Sequence edits to a minibinder against an acetolactate synthase small subunit

The target is the acetolactate synthase small subunit of a Candidatus Saccharibacteria bacterium.

Target sequence: MKREGDHTYTLTLHVWNRPGVLVRCAQVFNRRSHNIESLHVTASGDEDISIMTITAFGKPAKMHQIVMQLQKIIDVKSVAEHQEA

Starting binder sequence: SSNNIFAQVFAKALESMGSKAARIKFAKQLISTLEEMMRDDPDLSPEERKNFEEAKKMLEEFLASQ

Predicted complex (target, then binder):
């Protein structure tokens, strides 16, 4: 599924534990016609905060735009972007 | 006709949860959220509405199988 010039990205989001954030995150990817390769939701140690880990393939510029849009979602506290080596 | 990313994402999120009780609670919360957004979000496109209805049906089938 990886295309020429694509990198693998892991996005780690800390989010308020509300289901609307998942829908809004999916909207960001959907409206940019970008696939999600994997998604996991795990506990953070704080019952109000969840860790959402998303992997996706893409080019740096498009992934940066997605990260910027995710950061604008109200219930998203932080987004950490890691390009896999 | 297109892949329903919402259904895919919801399924992946539910699968990542280790507790059956947590999955059931989250699925119910997702259904409520989808209903609210379809009612109240003025920017929701017709295609998104169709995808939300399909994803809601998937969640309802998940709950019925529990």
């Amino acid at each position: 599924m990886k295309r020429e010039g694509d990198h693998t990205y892991t996005l780690t989001l800390h989010v308020w534990n509300r289901p609307g954030v998942l829908v809004r995150c999916a909207q960001v990817f959907n409206r940019r016609s970008h696939n999600i390769e994997s998604l996991h939701v795990t506990a953070s140690g704080d019952e109000d905060i969840s860790i959402m880990t998303i992997t996706a393939f893409g080019k740096p510029a498009k992934m940066h735009q997605i990260v910027m849009q995710l950061q604008k979602i109200i219930d998203v506290k932080s987004v950490a972007e890691h390009q896999e080596a | 006709s297109s892949n329903n990313i919402f259904a895919q994402v919801f399924a992946k999120a539910l699968e990542s949860m280790g507790s059956k009780a947590a999955r059931i609670k989250f699925a119910k919360q997702l259904i409520s959220t989808l209903e609210e957004m379809m009612r109240d979000d003025p920017d929701l496109s017709p295609e998104e509405r169709k995808n939300f209805e399909e994803a809601k049906k998937m969640l309802e089938e998940f709950l019925a199988s529990q």

All structures and outcomes below are computational predictions, assessed at the binding interface, and none is measured.

Trial 1 applies L34I, E48D and F52Y to the starting binder, which serves as the reference, and is predicted to be harmful. In helix 2, I34 loses the leucine's packing on target V23. In helix 3, the shorter D48 trades a salt bridge with target R31 for a hydrogen bond to N30, and Y52 leaves target V23 to hydrogen-bond with Q27. The new polar contacts apparently do not repay the lost packing and charge pairing.

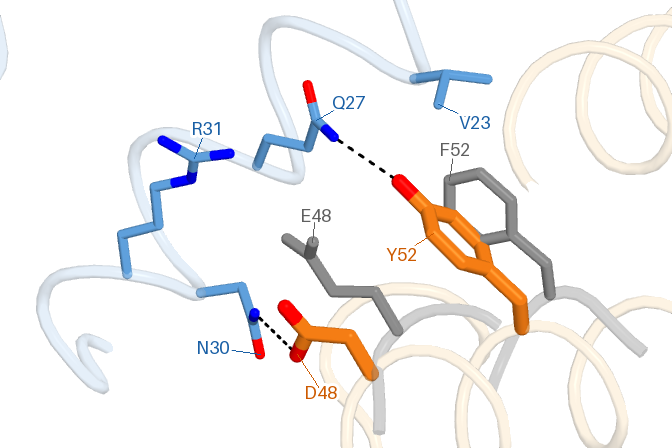
E48D and F52Y beside target V23, Q27, N30 and R31, with old side chains in gray, new ones in orange and target residues in blue. The close-ups each come from a single predicted structure, whose polar contacts are dashed; a bond that most other predictions lack is treated as absent in the text.

Trial 2, F6D with F52N, gives a far poorer predicted binder. In the reference, F6 of helix 1 lies against target V23, A26, Q27 and N30, and F52 also covers V23. The variant cannot be placed reliably, perhaps because small polar groups replace both rings over a partly nonpolar surface.

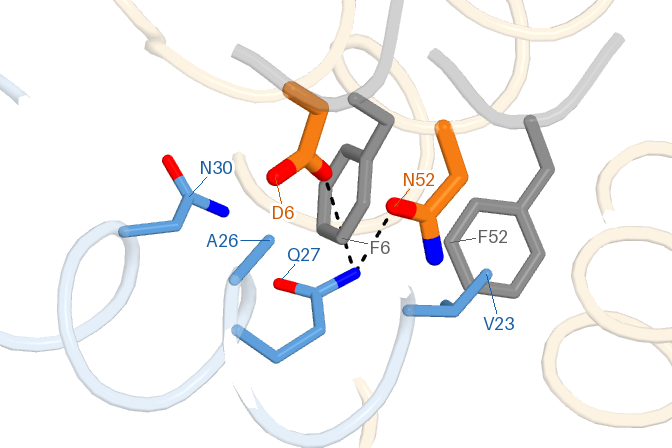
F6D and F52N with target V23, A26, Q27 and N30.

Trial 3 combines F10Y, L34F and D41Y and is predicted to bind much worse. The edits alter F10 of helix 1, which rests on target L22 and V23, enlarge L34 beside V23, and remove the salt bridge from the binder's loop residue D41 to target R24. No dependable complex emerges, so crowding is only a possible explanation.

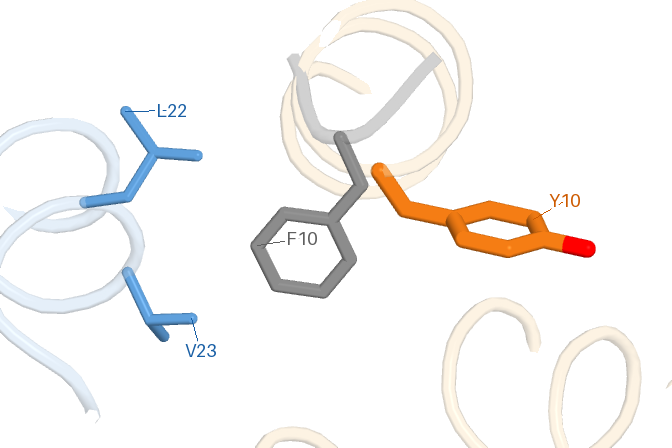
F10Y with target L22 and V23.

Trial 4 makes F6T, F26Y and D41I, a combination predicted to be harmless but no improvement. T6 retains only target A26, Y26 in helix 2 keeps the ring's contacts with target P19 and L22, and I41 gives up the bridge to target R24. Binder I5 shifts, gaining a backbone hydrogen bond to target N30, which may compensate. Neither F6 nor D41 appears indispensable, and the reference stays.

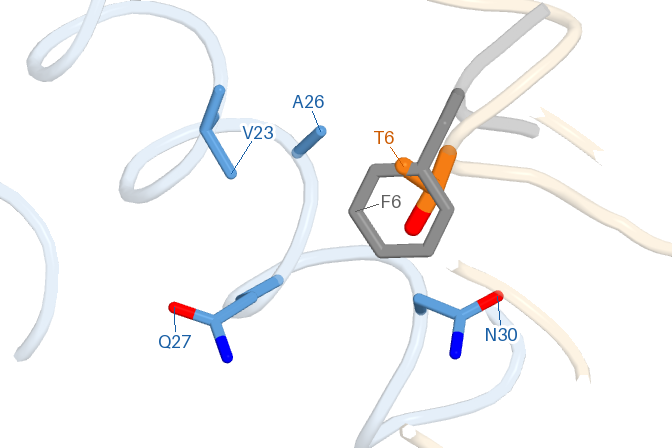
F6T with target V23, A26, Q27 and N30.

In trial 5, F10R and E48L are predicted to be very harmful. Arginine brings a charge to where F10 meets the nonpolar target L22 and V23, and leucine cannot pair with target R31. Either could explain why the model finds no convincing binding position.

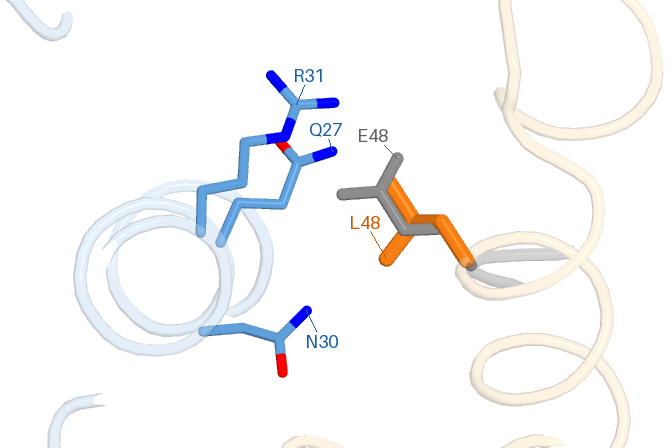
E48L, superimposed on the reference pose, with target Q27, N30 and R31.

Trial 6 introduces I5Y, K12Y and E48N, and the variant is predicted to bind far worse. In helix 1, Y5 leaves the isoleucine's nonpolar partners, target F29 and I36, and hydrogen-bonds to the H34 backbone and N35 in a target loop. Y12 extends the lysine's contact with target S38 and L39 to I36 and E37, bonding to the E37 backbone. N48 bonds to target N30 in place of R31. The lost nonpolar packing and salt bridge may outweigh these additions.

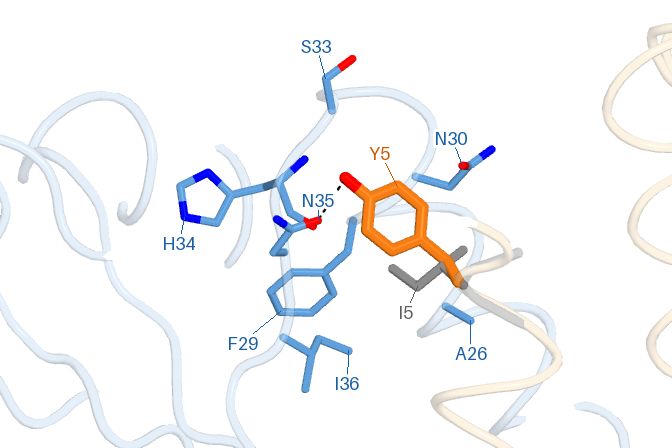
I5Y with target A26, F29, N30 and S33 through I36.

Trial 7, pairing K12I with E48Q, yields a poorer predicted binder. I12 keeps target L39 but loses S38, while Q48 still touches target R31 without the charge needed for a salt bridge. A new bridge from binder E36 to target R24 seems insufficient to offset this.

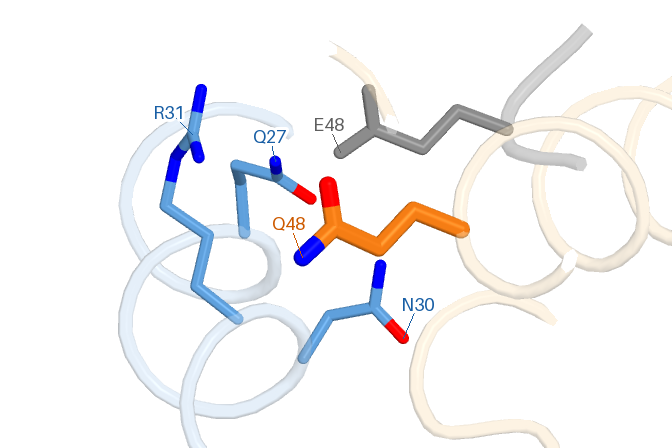
E48Q with target Q27, N30 and R31.

The edits of trial 8, K12G, S16A and F26L, are predicted to be harmful. G12 only grazes target L39, and L26 scarcely reaches target L22. A16, in helix 1, touches target V41 but lacks the hydroxyl that bonded to its backbone. Each side chain shrinks, which probably leaves the interface underfilled.

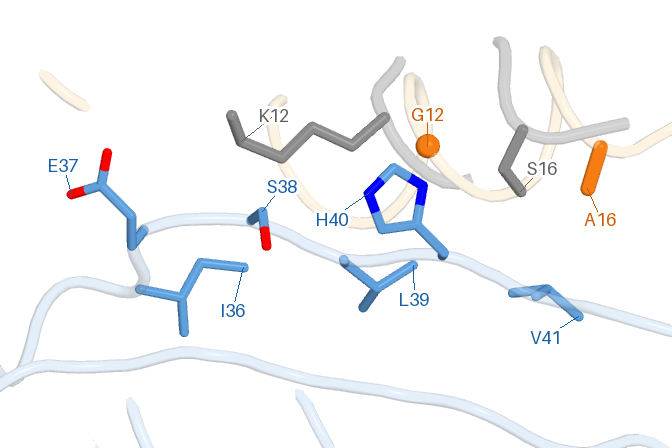
K12G and S16A with target I36 through V41.

Trial 9 tests I5L with E48W and is predicted to bind much worse. The binder shifts: L5 keeps only target I36, while W48 abandons target R31 for A26, F29, N30 and I36, much of the patch that I5 occupied. Binder F6 also loses most of its packing. The bulky tryptophan may favor a different, less satisfactory placement.

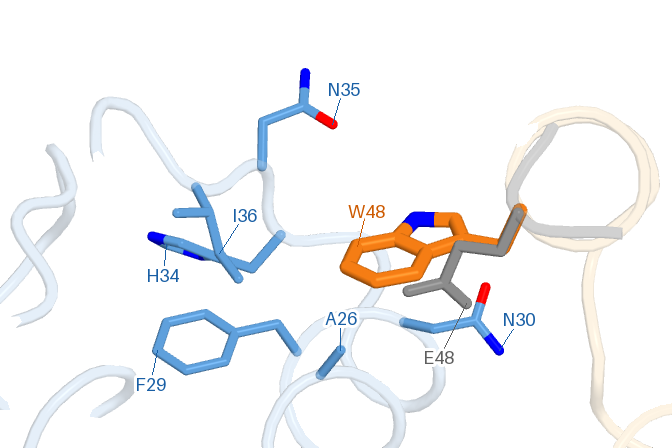
E48W with target A26, F29, N30, H34, N35 and I36, the reference binder superimposed on the new pose.

Trial 10 brings together I5L, V9S and Q29H, giving a far poorer predicted binder. L5 touches target N35 instead of F29, N30 and I36. In helix 1, the small, polar S9 makes only glancing contacts where valine packed against target L22 and A26. H29 in helix 2 preserves the contact with target P19, so weaker helix 1 packing is the likelier cause.

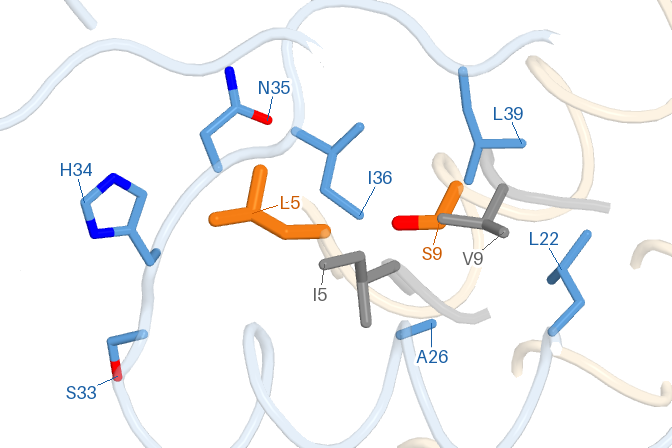
I5L and V9S with target L22, A26, S33 through I36, and L39.

In trial 11, L30F, D43E and E48L are predicted to be strongly harmful. In the reference, L30 of helix 2 brushes target P19, L22 and V23, and the loop residue D43 lies near target R31, the partner of binder E48. The variant's placement is uncertain, leaving the added bulk and the lost salt bridge unresolved as causes.

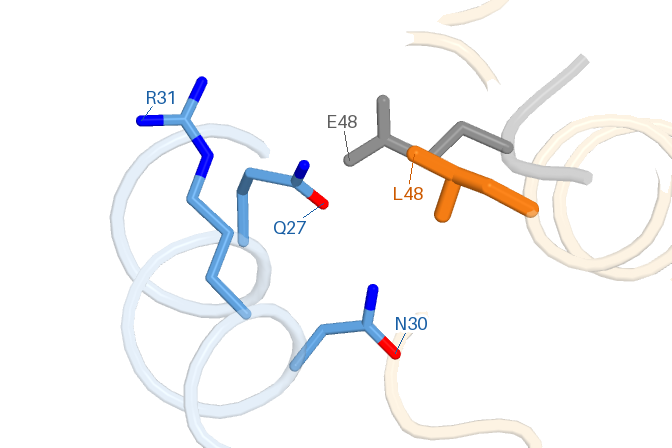
E48L with target Q27, N30 and R31.

With F6Q, F10N and Q29M, trial 12 is predicted to bind far worse. Amides replace both helix 1 rings that cover target V23, and methionine replaces the glutamine beside target P19. No reliable complex results. Since trial 4 tolerates a smaller residue at binder position 6, losing F10, or both rings together, is the stronger suspect.

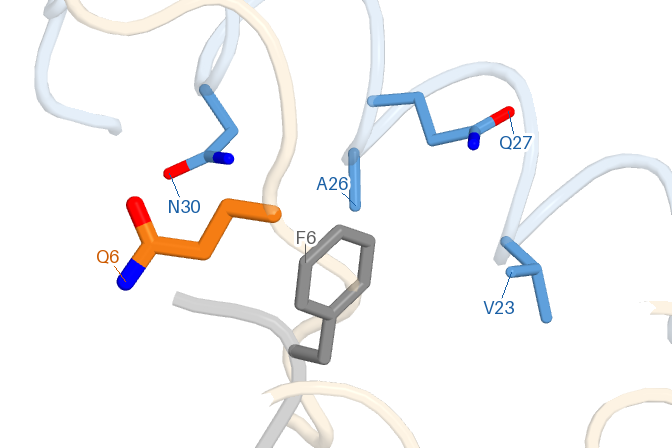
F6Q, superimposed on the reference pose, with target V23, A26, Q27 and N30.

Trial 13, V9R plus F52Q, produces a much poorer predicted binder. A long charged side chain replaces the compact valine against target L22 and A26, and an amide replaces the ring on target V23. Both plausibly suit this nonpolar surface badly, although the variant cannot be positioned well enough to tell.

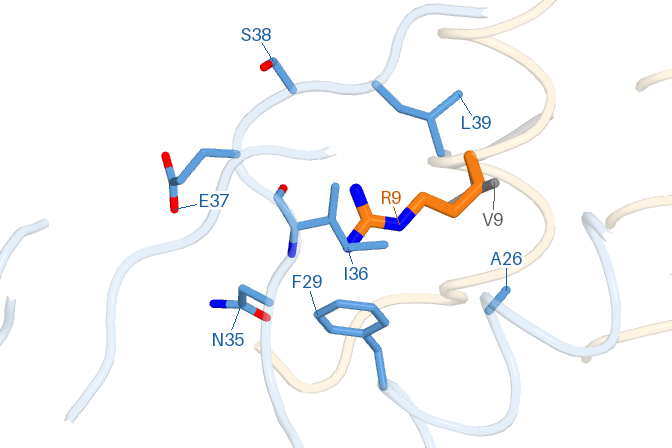
V9R, superimposed on the reference pose, with target A26, F29 and N35 through L39.

Trial 14 makes I5F and M58F and is predicted to be helpful. F5 keeps target F29, N30 and I36 and adds A26, although binder F6 loses target V23 and binder K12 loses target S38. Position 58, in helix 3, makes no consistent target contact before or after. Fuller nonpolar packing by F5, which lacks the hydroxyl of Y5, is a plausible explanation, but an indirect effect of F58 cannot be excluded. This variant becomes the reference.

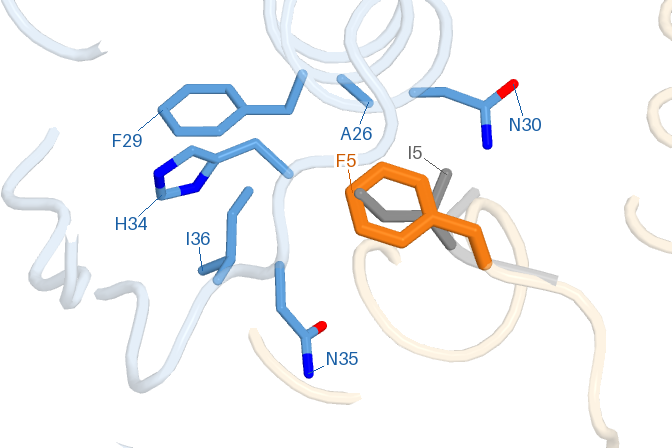
I5F with target A26, F29, N30, H34, N35 and I36.

Trial 15 adds K12Y, T33A and M37F, giving a better predicted binder. Where K12 touches only target L39, Y12 lies along I36 through L39 and hydrogen-bonds to the E37 backbone. In helix 2, A33 largely withdraws from target G20 and V23, while F37 adds G20 to the methionine's contacts with V23 and R24, perhaps using the vacated space. Y12 makes the same contacts in trial 6, suggesting that the accompanying edits matter, and none can be credited alone. All three are carried into the reference.

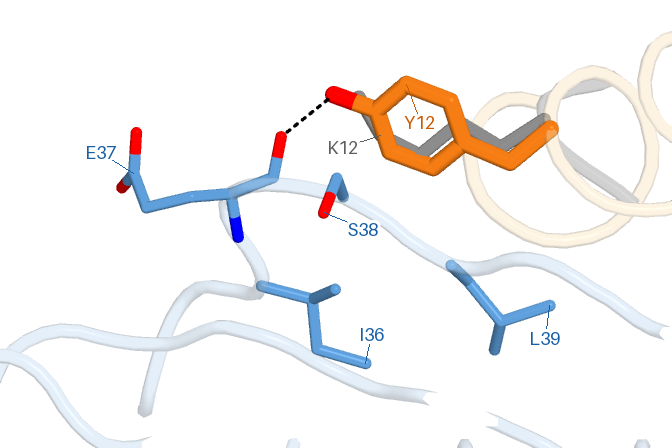
K12Y with target I36, E37, S38 and L39.

Trial 16, F10I with A13I, is predicted to bind much worse. It removes the ring on target L22 and V23 and enlarges a helix 1 alanine that lightly contacts target L22, L39 and V41. The model gives no trustworthy placement, possibly because one edit leaves a gap and the other crowds the interface.

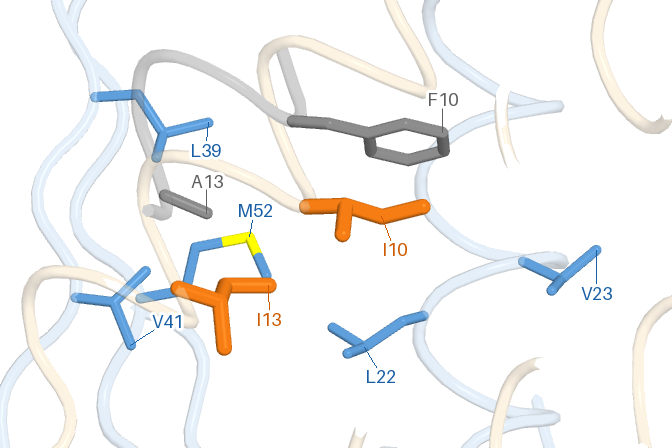
A13I and F10I with target L22, V23, L39, V41 and M52.

The best design is that of trial 15, carrying I5F, K12Y, T33A, M37F and M58F. It is a far better predicted binder than the start, with a confidently modelled interface.

Final binder sequence: SSNNFFAQVFAYALESMGSKAARIKFAKQLISALEEFMRDDPDLSPEERKNFEEAKKFLEEFLASQ

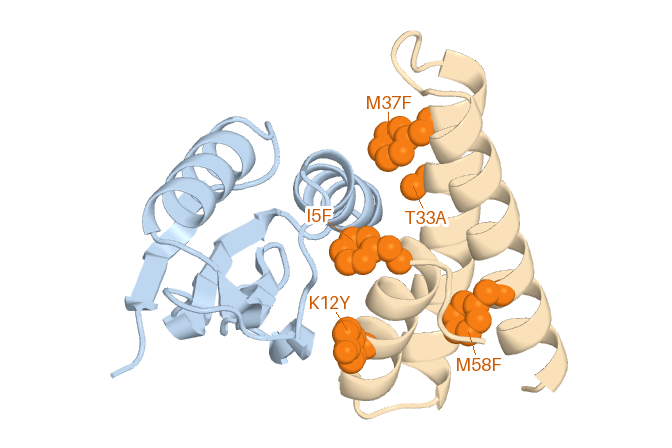
The final complex, with the target in pale blue, the binder in pale orange and the side chains that differ from the start as orange spheres.

The predictions favor nonpolar coverage of the target helix around P19, L22, V23 and A26, supplied by binder V9, F10, F26, L30, L34, F37 and F52. They favor a phenylalanine at binder position 5 against target F29 and I36, and side chains that both pack and hydrogen-bond along the target's strand, as binder Y12 does at E37 and binder S16 at V41. An acidic E48 facing target R31 also appears useful, since every variant replacing it is predicted to bind worse. Binder F6 and D41 seem more tolerant.

The predictions disfavor replacing binder F10, even with tyrosine or isoleucine, putting polar or charged residues at binder positions 9 and 52, using leucine or tyrosine at position 5, and shrinking positions 12, 16 and 26 together. Because every trial combines edits, these preferences for individual positions remain inferences.